Designing a minibinder against a folate pathway diphosphokinase

The starting design was a three-helix minibinder of 65 residues, set against a strand-and-loop surface of 2-amino-4-hydroxy-6-hydroxymethyldihydropteridine diphosphokinase from Bacilli. Every structure and effect described here was predicted, and none was measured.

Target sequence: MMNDVYISAGSNMGDRESYLEFALKELERLESFAIQSISPIYETAPIGYTEQPPFLNLALHGKTAYSPSELLKQVQEIEKKAQRVRDIRWGPRTLDLDILLYNQETIIMDNLVIPHPRMKERGFVIIPLYDIAPHLMLLPEQLPIEQLYRQFAHEVGIVKWSEGRLSVSKIVES

Starting binder: QIDLTKFYKKLLQIKNAEEFKKEMKEFLKLLKKVLKKLYGDEWADYYYQYYDYLEKKYEKLKRKQ

Predicted starting complex, target first:
């Protein structure tokens, strides 16, 4: 059984684009996961002085046979692999992978809540997600993602980072 | 480990308004605990999305009685 999943990937440390590429490469190596589409990369641009480095973010659509718990475990292992090149246990994250959606399901476990609880308030999630899935309806009320996108489309702090998109074939070859 | 997914699915199938309200209150209590554990102070937006949705379902069931 193949399930539709949406994942947000973010990085605000070091070579941010290379960490996003690493995440895509690791996801494509999973036996029970197949990337279907990848959004452009967006940057959260700083406005004045900010205490956090800018993030690069993308969203992706995947097909998976993993259960929600199994997928979480795989995603967490990928984050751990990215972390191993860093000596600092606390601080800016090298790579964030967040499971946003799993089919049209509400999933509530003590280690995983879907839809992701913060996604509707985050332009850096909604904007890339809209690019790959403009017809999504978000639970519980079946909110069209387009409505959230319009709210964030005027946000001056989120801009497209790259004209192109990371491609799975180029990632596998590298 | 708490798993409320089945509870939520069963709750949505309840057609009796009084039974729905009773189970809804228990579900929301447990949902709050899960969200506070996972997200600390940022639990409320998800909780209230489901609270508002479930309250609307309850009002519809109550009107049909």
């Amino acid at each position: 059984m193949m399930n539709d999943v949406y994942i947000s990937a973010g990085s605000n440390m070091g070579d941010r684009e290379s960490y996003l590429e690493f995440a895509l490469k690791e996801l494509e190596r999973l036996e029970s996961f197949a990337i279907q589409s990848i959004s452009p990369i967006y940057e959260t641009a700083p406005i004045g002085y900010t205490e956090q480095p800018p993030f690069l973010n993308l969203a992706l659509h995947g097909k998976t046979a993993y259960s929600p718990s199994e997928l979480l475990k795989q995603v967490q292992e990928i984050e751990k692999k990215a972390q191993r090149v860093r000596d600092i246990r606390w601080g800016p994250r090298t790579l964030d992978l967040d499971i946003l959606l799993y089919n049209q399901e509400t999933i509530i476990m003590d280690n995983l809540v879907i839809p992701h609880p913060r996604m509707k308030e985050r332009g850096f999630v909604i904007i890339p997600l809209y690019d790959i899935a403009p017809h999504l309806m978000l639970l519980p009320e079946q909110l069209p993602i387009e409505q959230l996108y319009r709210q964030f489309a005027h946000e001056v702090g989120i801009v497209k980072w790259s004209e192109g998109r990371l491609s799975v074939s180029k990632i596998v070859e590298s | 480990q708490i798993d409320l997914t089945k509870f939520y699915k069963k709750l949505l199938q309840i057609k009796n308004a009084e039974e729905f309200k009773k189970e809804m209150k228990e579900f929301l209590k447990l949902l709050k605990k899960v969200l506070k554990k996972l997200y600390g102070d940022e639990w409320a937006d998800y909780y209230y999305q489901y609270y508002d949705y479930l309250e609307k379902k309850y009002e519809k069931l109550k009107r049909k009685q």

The binder's N-terminal segment made backbone hydrogen bonds with target I108 and D110. Helix 2 lay across the target from I108 to P117, the following loop formed a salt bridge with R118, and helix 3 reached K120 and P140. Below, residues numbered up to 65 belong to the binder and higher numbers to the target. Each round began from the current lead, the best design up to that point.

1. Q1S shortened the first residue, whose glutamine had touched and hydrogen-bonded to target D110. The prediction indicated that it would improve binding, and the variant became the lead. Serine only grazed D110, so the contacts did not explain the gain, although the original hydrogen bond appeared dispensable.

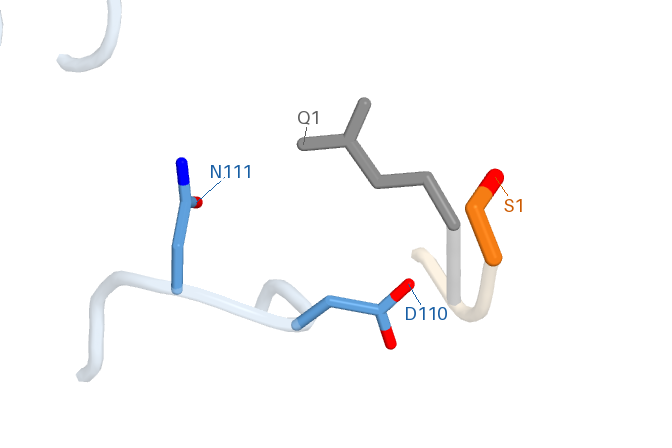
Q1S near target D110 and N111, with the old side chain gray, the new one orange and target residues blue. The close-ups each come from a single predicted structure, whose polar contacts are dashed; a bond that most other predictions lack is treated as absent in the text.

2. T5K+L31W+Y50I+Y53L replaced residues that had contacted target I107 and I108 (T5), I108 (L31), T106 and P140 (Y50), and P140 (Y53). According to the prediction, the variant bound far worse than the current lead. No reliable binding pose emerged. Changing all three helices may have spoiled the fit, but no single mutation could be blamed.

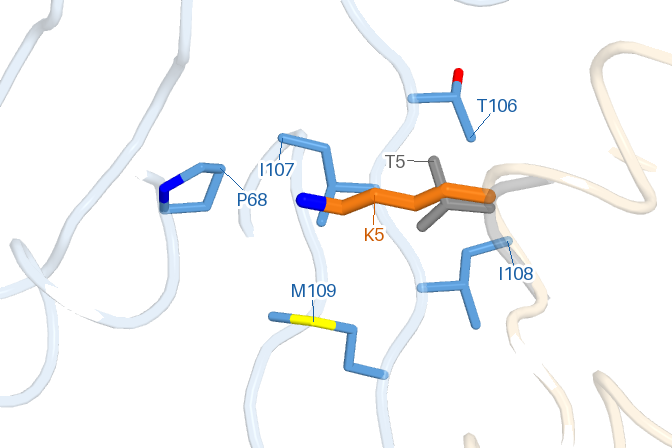
T5K, with the variant laid onto the earlier design's pose, near target T106, I107, I108 and M109.

3. E18D+W43Y+Y46G changed two residues without steady target contacts, along with Y46, which had rested on V113, P115 and P117 and hydrogen-bonded to the I114 backbone. The set seemed to enhance predicted affinity and was carried forward. Glycine scarcely reached P117, and Y50 lost its hydrogen bond to T106. However, Y8 now met I108, L35 met P117 and Y39 met H116. Removing the large ring may have let the helices settle differently, though Y46G was not tested alone.

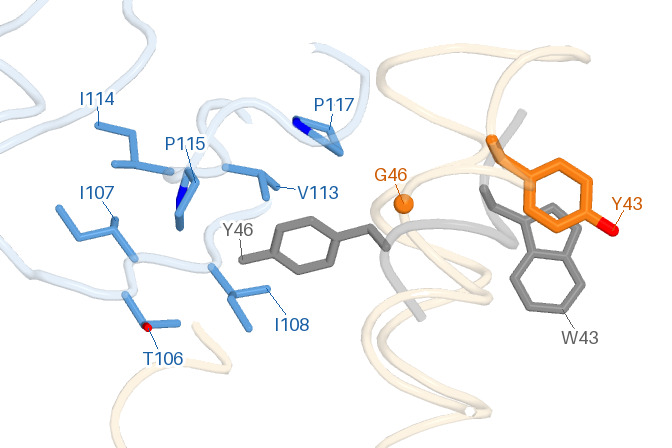
Y46G and W43Y, with target residues including V113, I114, P115 and P117.

4. V34I added one carbon to a side chain lying against target D110. In the model, the variant roughly matched the current lead as a binder, and it was not retained. Isoleucine also reached M109, an extra contact that apparently contributed little by itself.

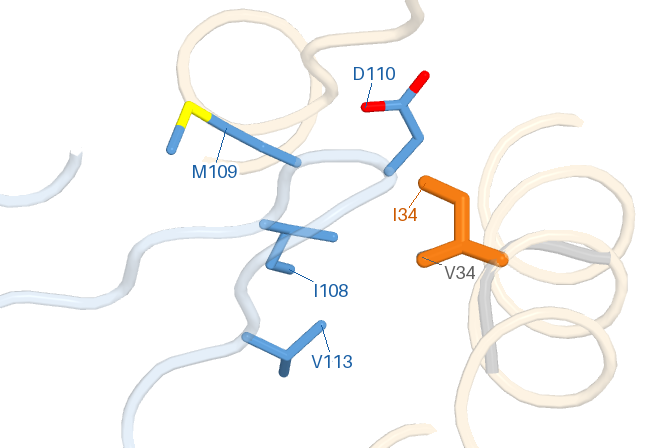
V34I beside target I108, M109, D110 and V113.

5. L31Y+L35V+Q49S+Y53L altered L31, at the edge of target I108; L35, on V113 and P117; Q49, hydrogen-bonded to K120 and the P117 backbone; and Y53, on P140 and E141. On this prediction, the mutations made binding weaker, and the lead stood. Y31 packed against I108 and V113, and S49 hydrogen-bonded to K120 and E141. Yet V35 lost V113, L53 lost E141, and the Y8–I108 and E42–R118 packing disappeared. These losses may have outweighed the new contacts.

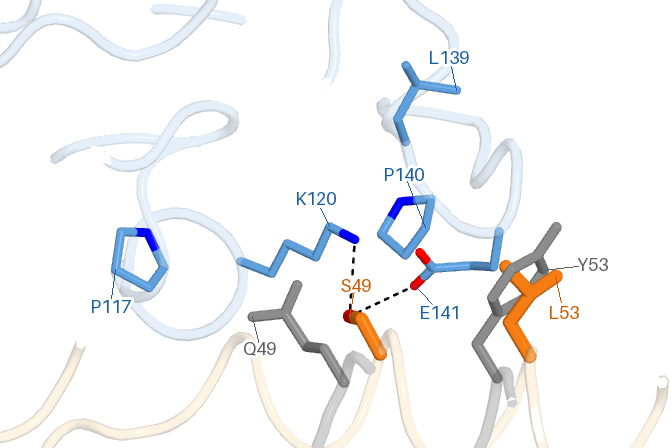
Q49S and Y53L near target P117, K120, P140 and E141.

6. S1K+D3V+Y8L+Y50M changed S1, which brushed target D110; D3, on M109; and two tyrosines that shared I108, with Y8 also on T106 and Y50 on P140. With these mutations, predicted binding was severely compromised, and they were dropped. K1 made only glancing contacts, V3 left the target, and neither L8 nor M50 reached I108. A backbone hydrogen bond from I2 to D110 also vanished. Uncovering the hydrophobic I108 was one plausible cost.

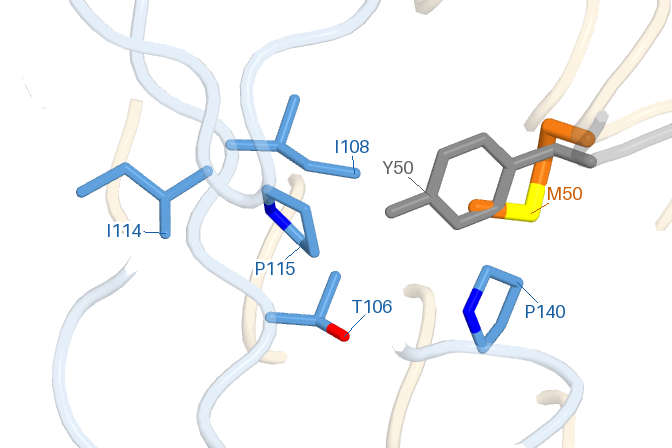
Y50M among target T106, I108, I114, P115 and P140.

7. T5L+E42D+D45S replaced T5, hydrogen-bonded to the target I108 backbone; E42, against R118; and D45, close to the similarly charged E121. According to the prediction, this variant bound much worse than the current lead, which was kept. D42 formed a salt bridge with R118, and S45 hydrogen-bonded to E121. However, L5 touched only T106, and both it and L4 lost their hydrogen bonds to I108. Leucine lacks threonine's hydroxyl, and disrupted pairing with the target strand probably outweighed the new polar contacts.

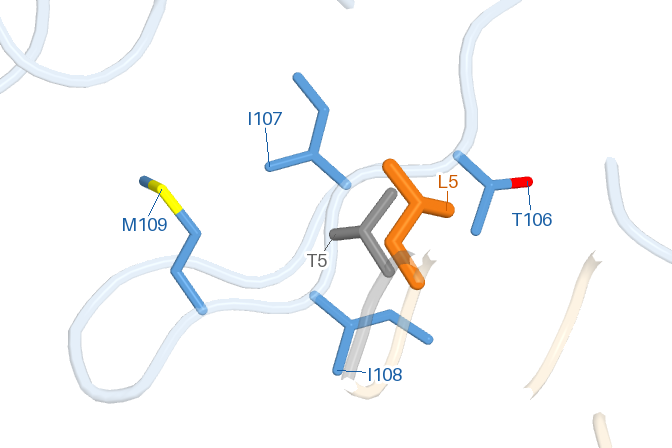
T5L alongside target T106, I107, I108 and M109.

8. L38I moved the branch point of a side chain nestled against target D110, N111, L112 and V113. It seemed to diminish predicted affinity and was set aside. Isoleucine touched the same four residues, while E42 lost its packing on R118. The contacts explained little, but branching next to the backbone may have suited this helical position less well.

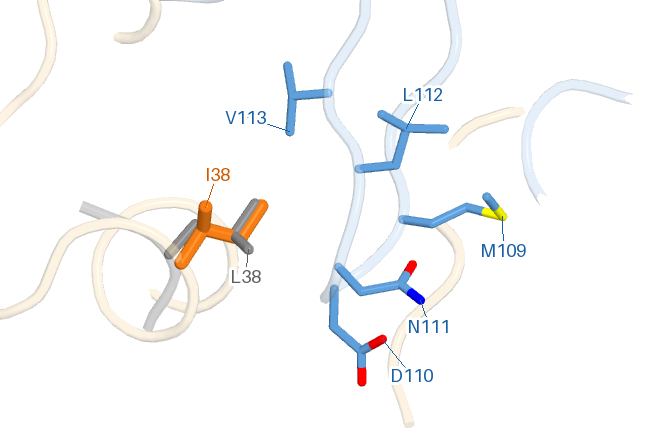
L38I against target D110, N111, L112 and V113.

9. I2M+V34I+D45S+Y53F changed I2, bound through its backbone to target D110; V34, also on D110; D45, beside E121; and Y53, on P140 and E141. The variant outperformed the current lead in the prediction and replaced it. M2 and F53 preserved their predecessors' contacts, I34 added M109, and S45 exchanged a like-charge approach for a hydrogen bond to E121. S1 gained a backbone hydrogen bond to D110, while T5 lost one of its two bonds to I108. Since V34I alone had been neutral, the gain probably required other members of the set.

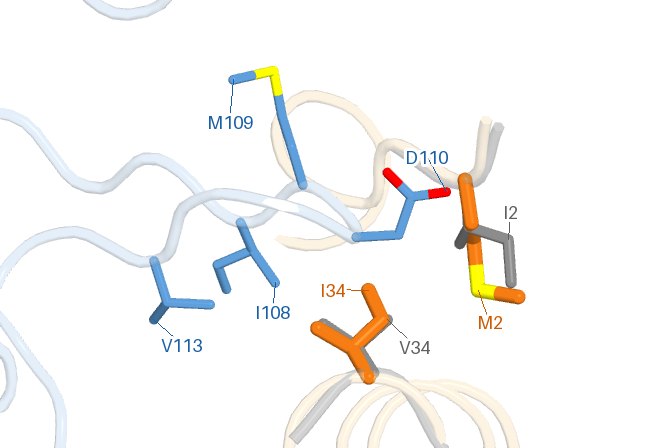
I2M and V34I near target I108, M109, D110 and V113.

10. D3Q+Y39N+S45A altered D3, on target M109; Y39, spanning H116, P117 and R118; and S45, hydrogen-bonded to E121. On this prediction, the set weakened binding, so it went no further. Q3 still touched M109, but N39 kept only R118, and alanine could not make the bond to E121. The salt bridge between binder K37 and target D110 was also lost. Asparagine probably covered the loop less well than a broad aromatic ring.

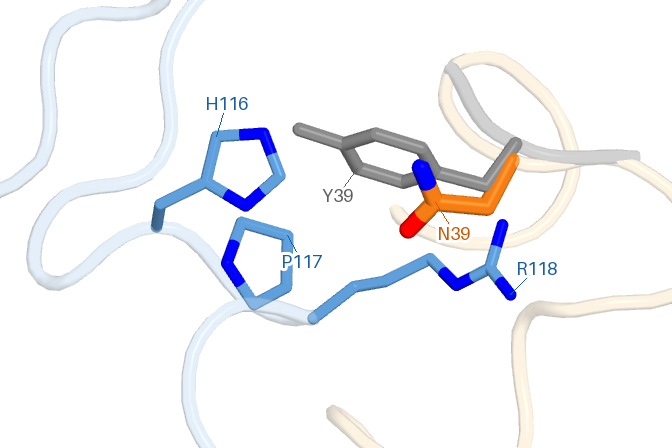
Y39N beside target H116, P117 and R118.

11. L4I changed a residue that both packed against target I108 and paired with its backbone. With this mutation, the modelled binder held the target about as before, and the lead was unchanged. Both interactions survived, suggesting that either branched hydrophobic side chain could serve here.

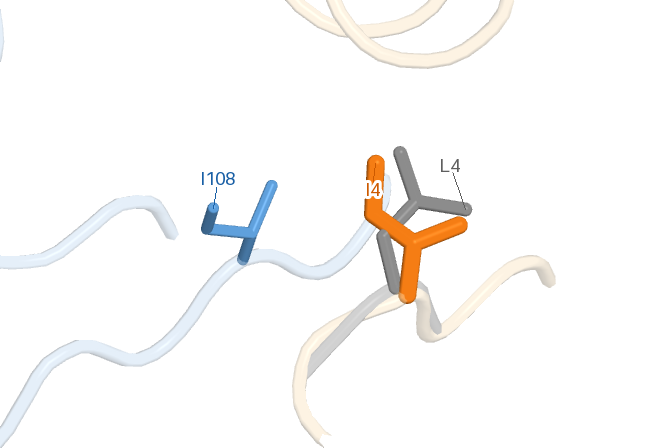
L4I next to target I108.

12. L35Q+K37E+Y39R+E42M replaced L35, on target P117; Y39, on H116 through R118; and the salt-bridging K37 and E42, partners of D110 and R118 respectively. The prediction indicated that binding would be greatly compromised, and the variant was discarded. Q35, E37 and R39 had no steady target contacts, and M42 merely skimmed R118. Placing an acid near D110 and an arginine near R118, while removing nonpolar cover from P117, probably worked against this surface.

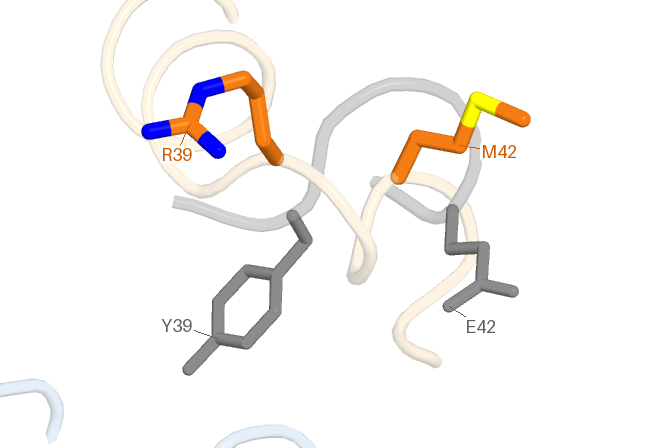
Y39R and E42M, with the old binder laid onto the new pose and no target residue close enough to be drawn.

13. L4K+L38T+G46I changed L4, on target I108; L38, on D110 and N111; and G46, just within reach of P117. According to the prediction, the variant bound far worse than the current lead and did not replace it. K4 kept its backbone bond but lost its packing, and T38 traded packing for a hydrogen bond to the D110 backbone. I46 met P117, but L35 lost that contact, Y39 lost H116 and I34 lost M109. Both the missing leucines and crowding at position 46 could have contributed.

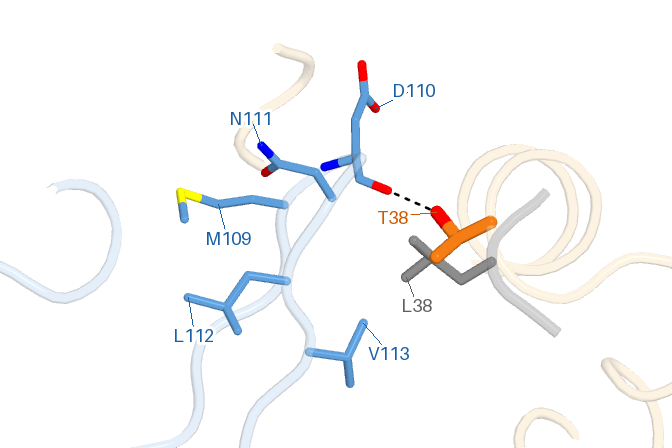
L38T near target M109, D110, N111, L112 and V113.

14. S45D restored the original aspartate in place of the serine hydrogen-bonded to target E121. It seemed to leave predicted affinity intact, and the lead kept its serine. The two acidic side chains again lay close together, apparently at little cost. D45S was therefore unlikely to explain the gain in round 9 by itself.

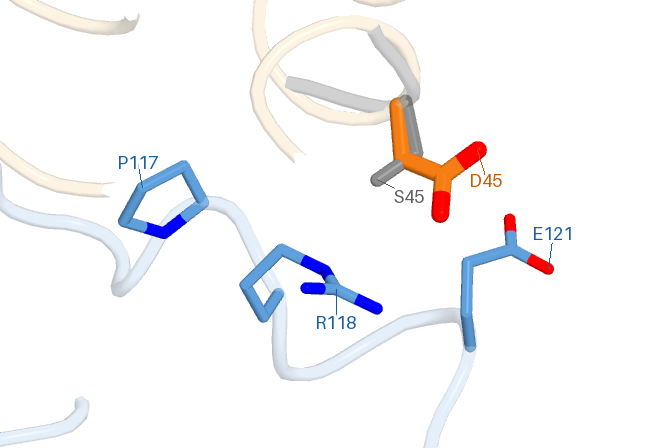
S45D near target P117, R118 and E121.

15. M2K+L35F+L38A+Y50R replaced M2, on target D110; L35, on P117; L38, on D110 and N111; and Y50, on I108 and P140. The current lead remained much the better binder in the prediction. The pose shifted: K2 retained its contacts, F35 moved to V113, and A38 hardly reached D110. R50 left I108 and hydrogen-bonded to the P117 backbone, but approached the positively charged K120. Lost hydrophobic packing and charge repulsion were both plausible causes.

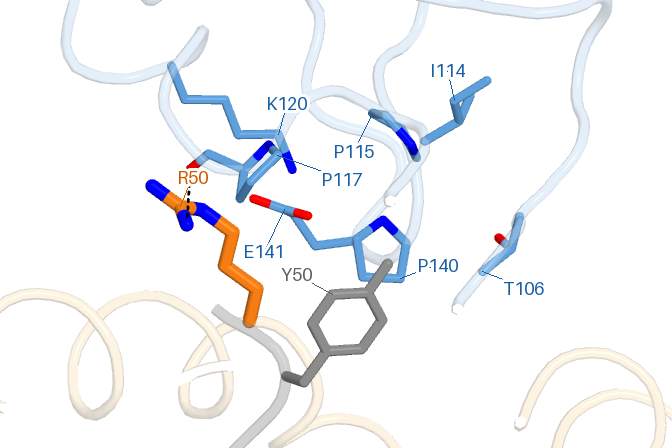
Y50R among target residues including P117, K120, P140 and E141.

16. F27E put an acidic side chain in place of a ring packed against target I108. On this prediction, it made binding weaker, and it was not adopted. Glutamate made only marginal contact with I108. Although T5 regained a backbone bond, Y50 lost I108 and K37 lost its salt bridge to D110. A charged group probably fitted poorly in the hydrophobic cluster around I108.

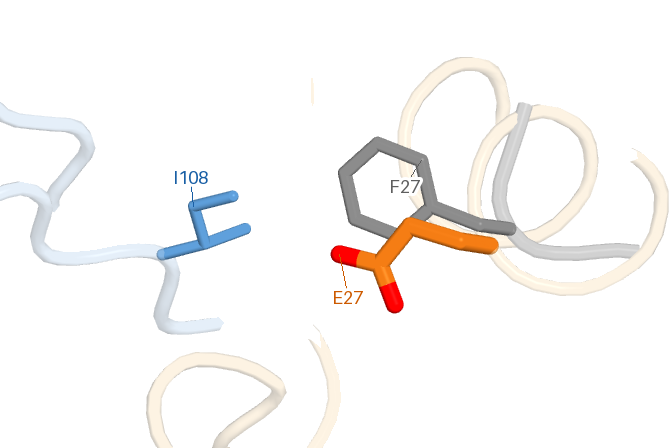
F27E facing target I108.

The best design overall came from round 9 and was predicted to bind far better than the starting design. It carried Q1S+I2M+E18D+V34I+W43Y+D45S+Y46G+Y53F.

Final binder: SMDLTKFYKKLLQIKNADEFKKEMKEFLKLLKKILKKLYGDEYASGYYQYYDFLEKKYEKLKRKQ

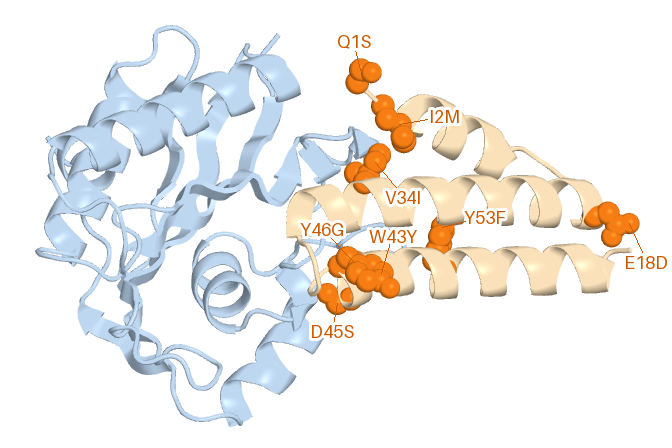
The whole final complex, with the target pale blue, the binder pale orange and side chains that differ from the start shown as orange spheres.

For this target, the predictions favored backbone hydrogen bonds from the binder's N-terminal segment to I108 and D110, supported by threonine at position 5. They also favored hydrophobic cover around target I108, supplied by leucine or isoleucine at 4, phenylalanine at 27 and tyrosines at 8 and 50. Leucine was preferred to isoleucine at 38, against target D110 and N111.

Further along the site, the favored arrangement placed L35 and the Y39 ring on target P117, with a small glycine at 46, Q49 against K120 and an aromatic residue at 53 over P140. Binder K37 and E42 complemented the charges of target D110 and R118, while position 45 accepted serine or aspartate. Many of these preferences came from grouped mutations and remained tentative. The predictions argued against charged side chains around I108, like charges facing D110 or R118, and giving up hydrophobic packing merely to add a hydrogen bond.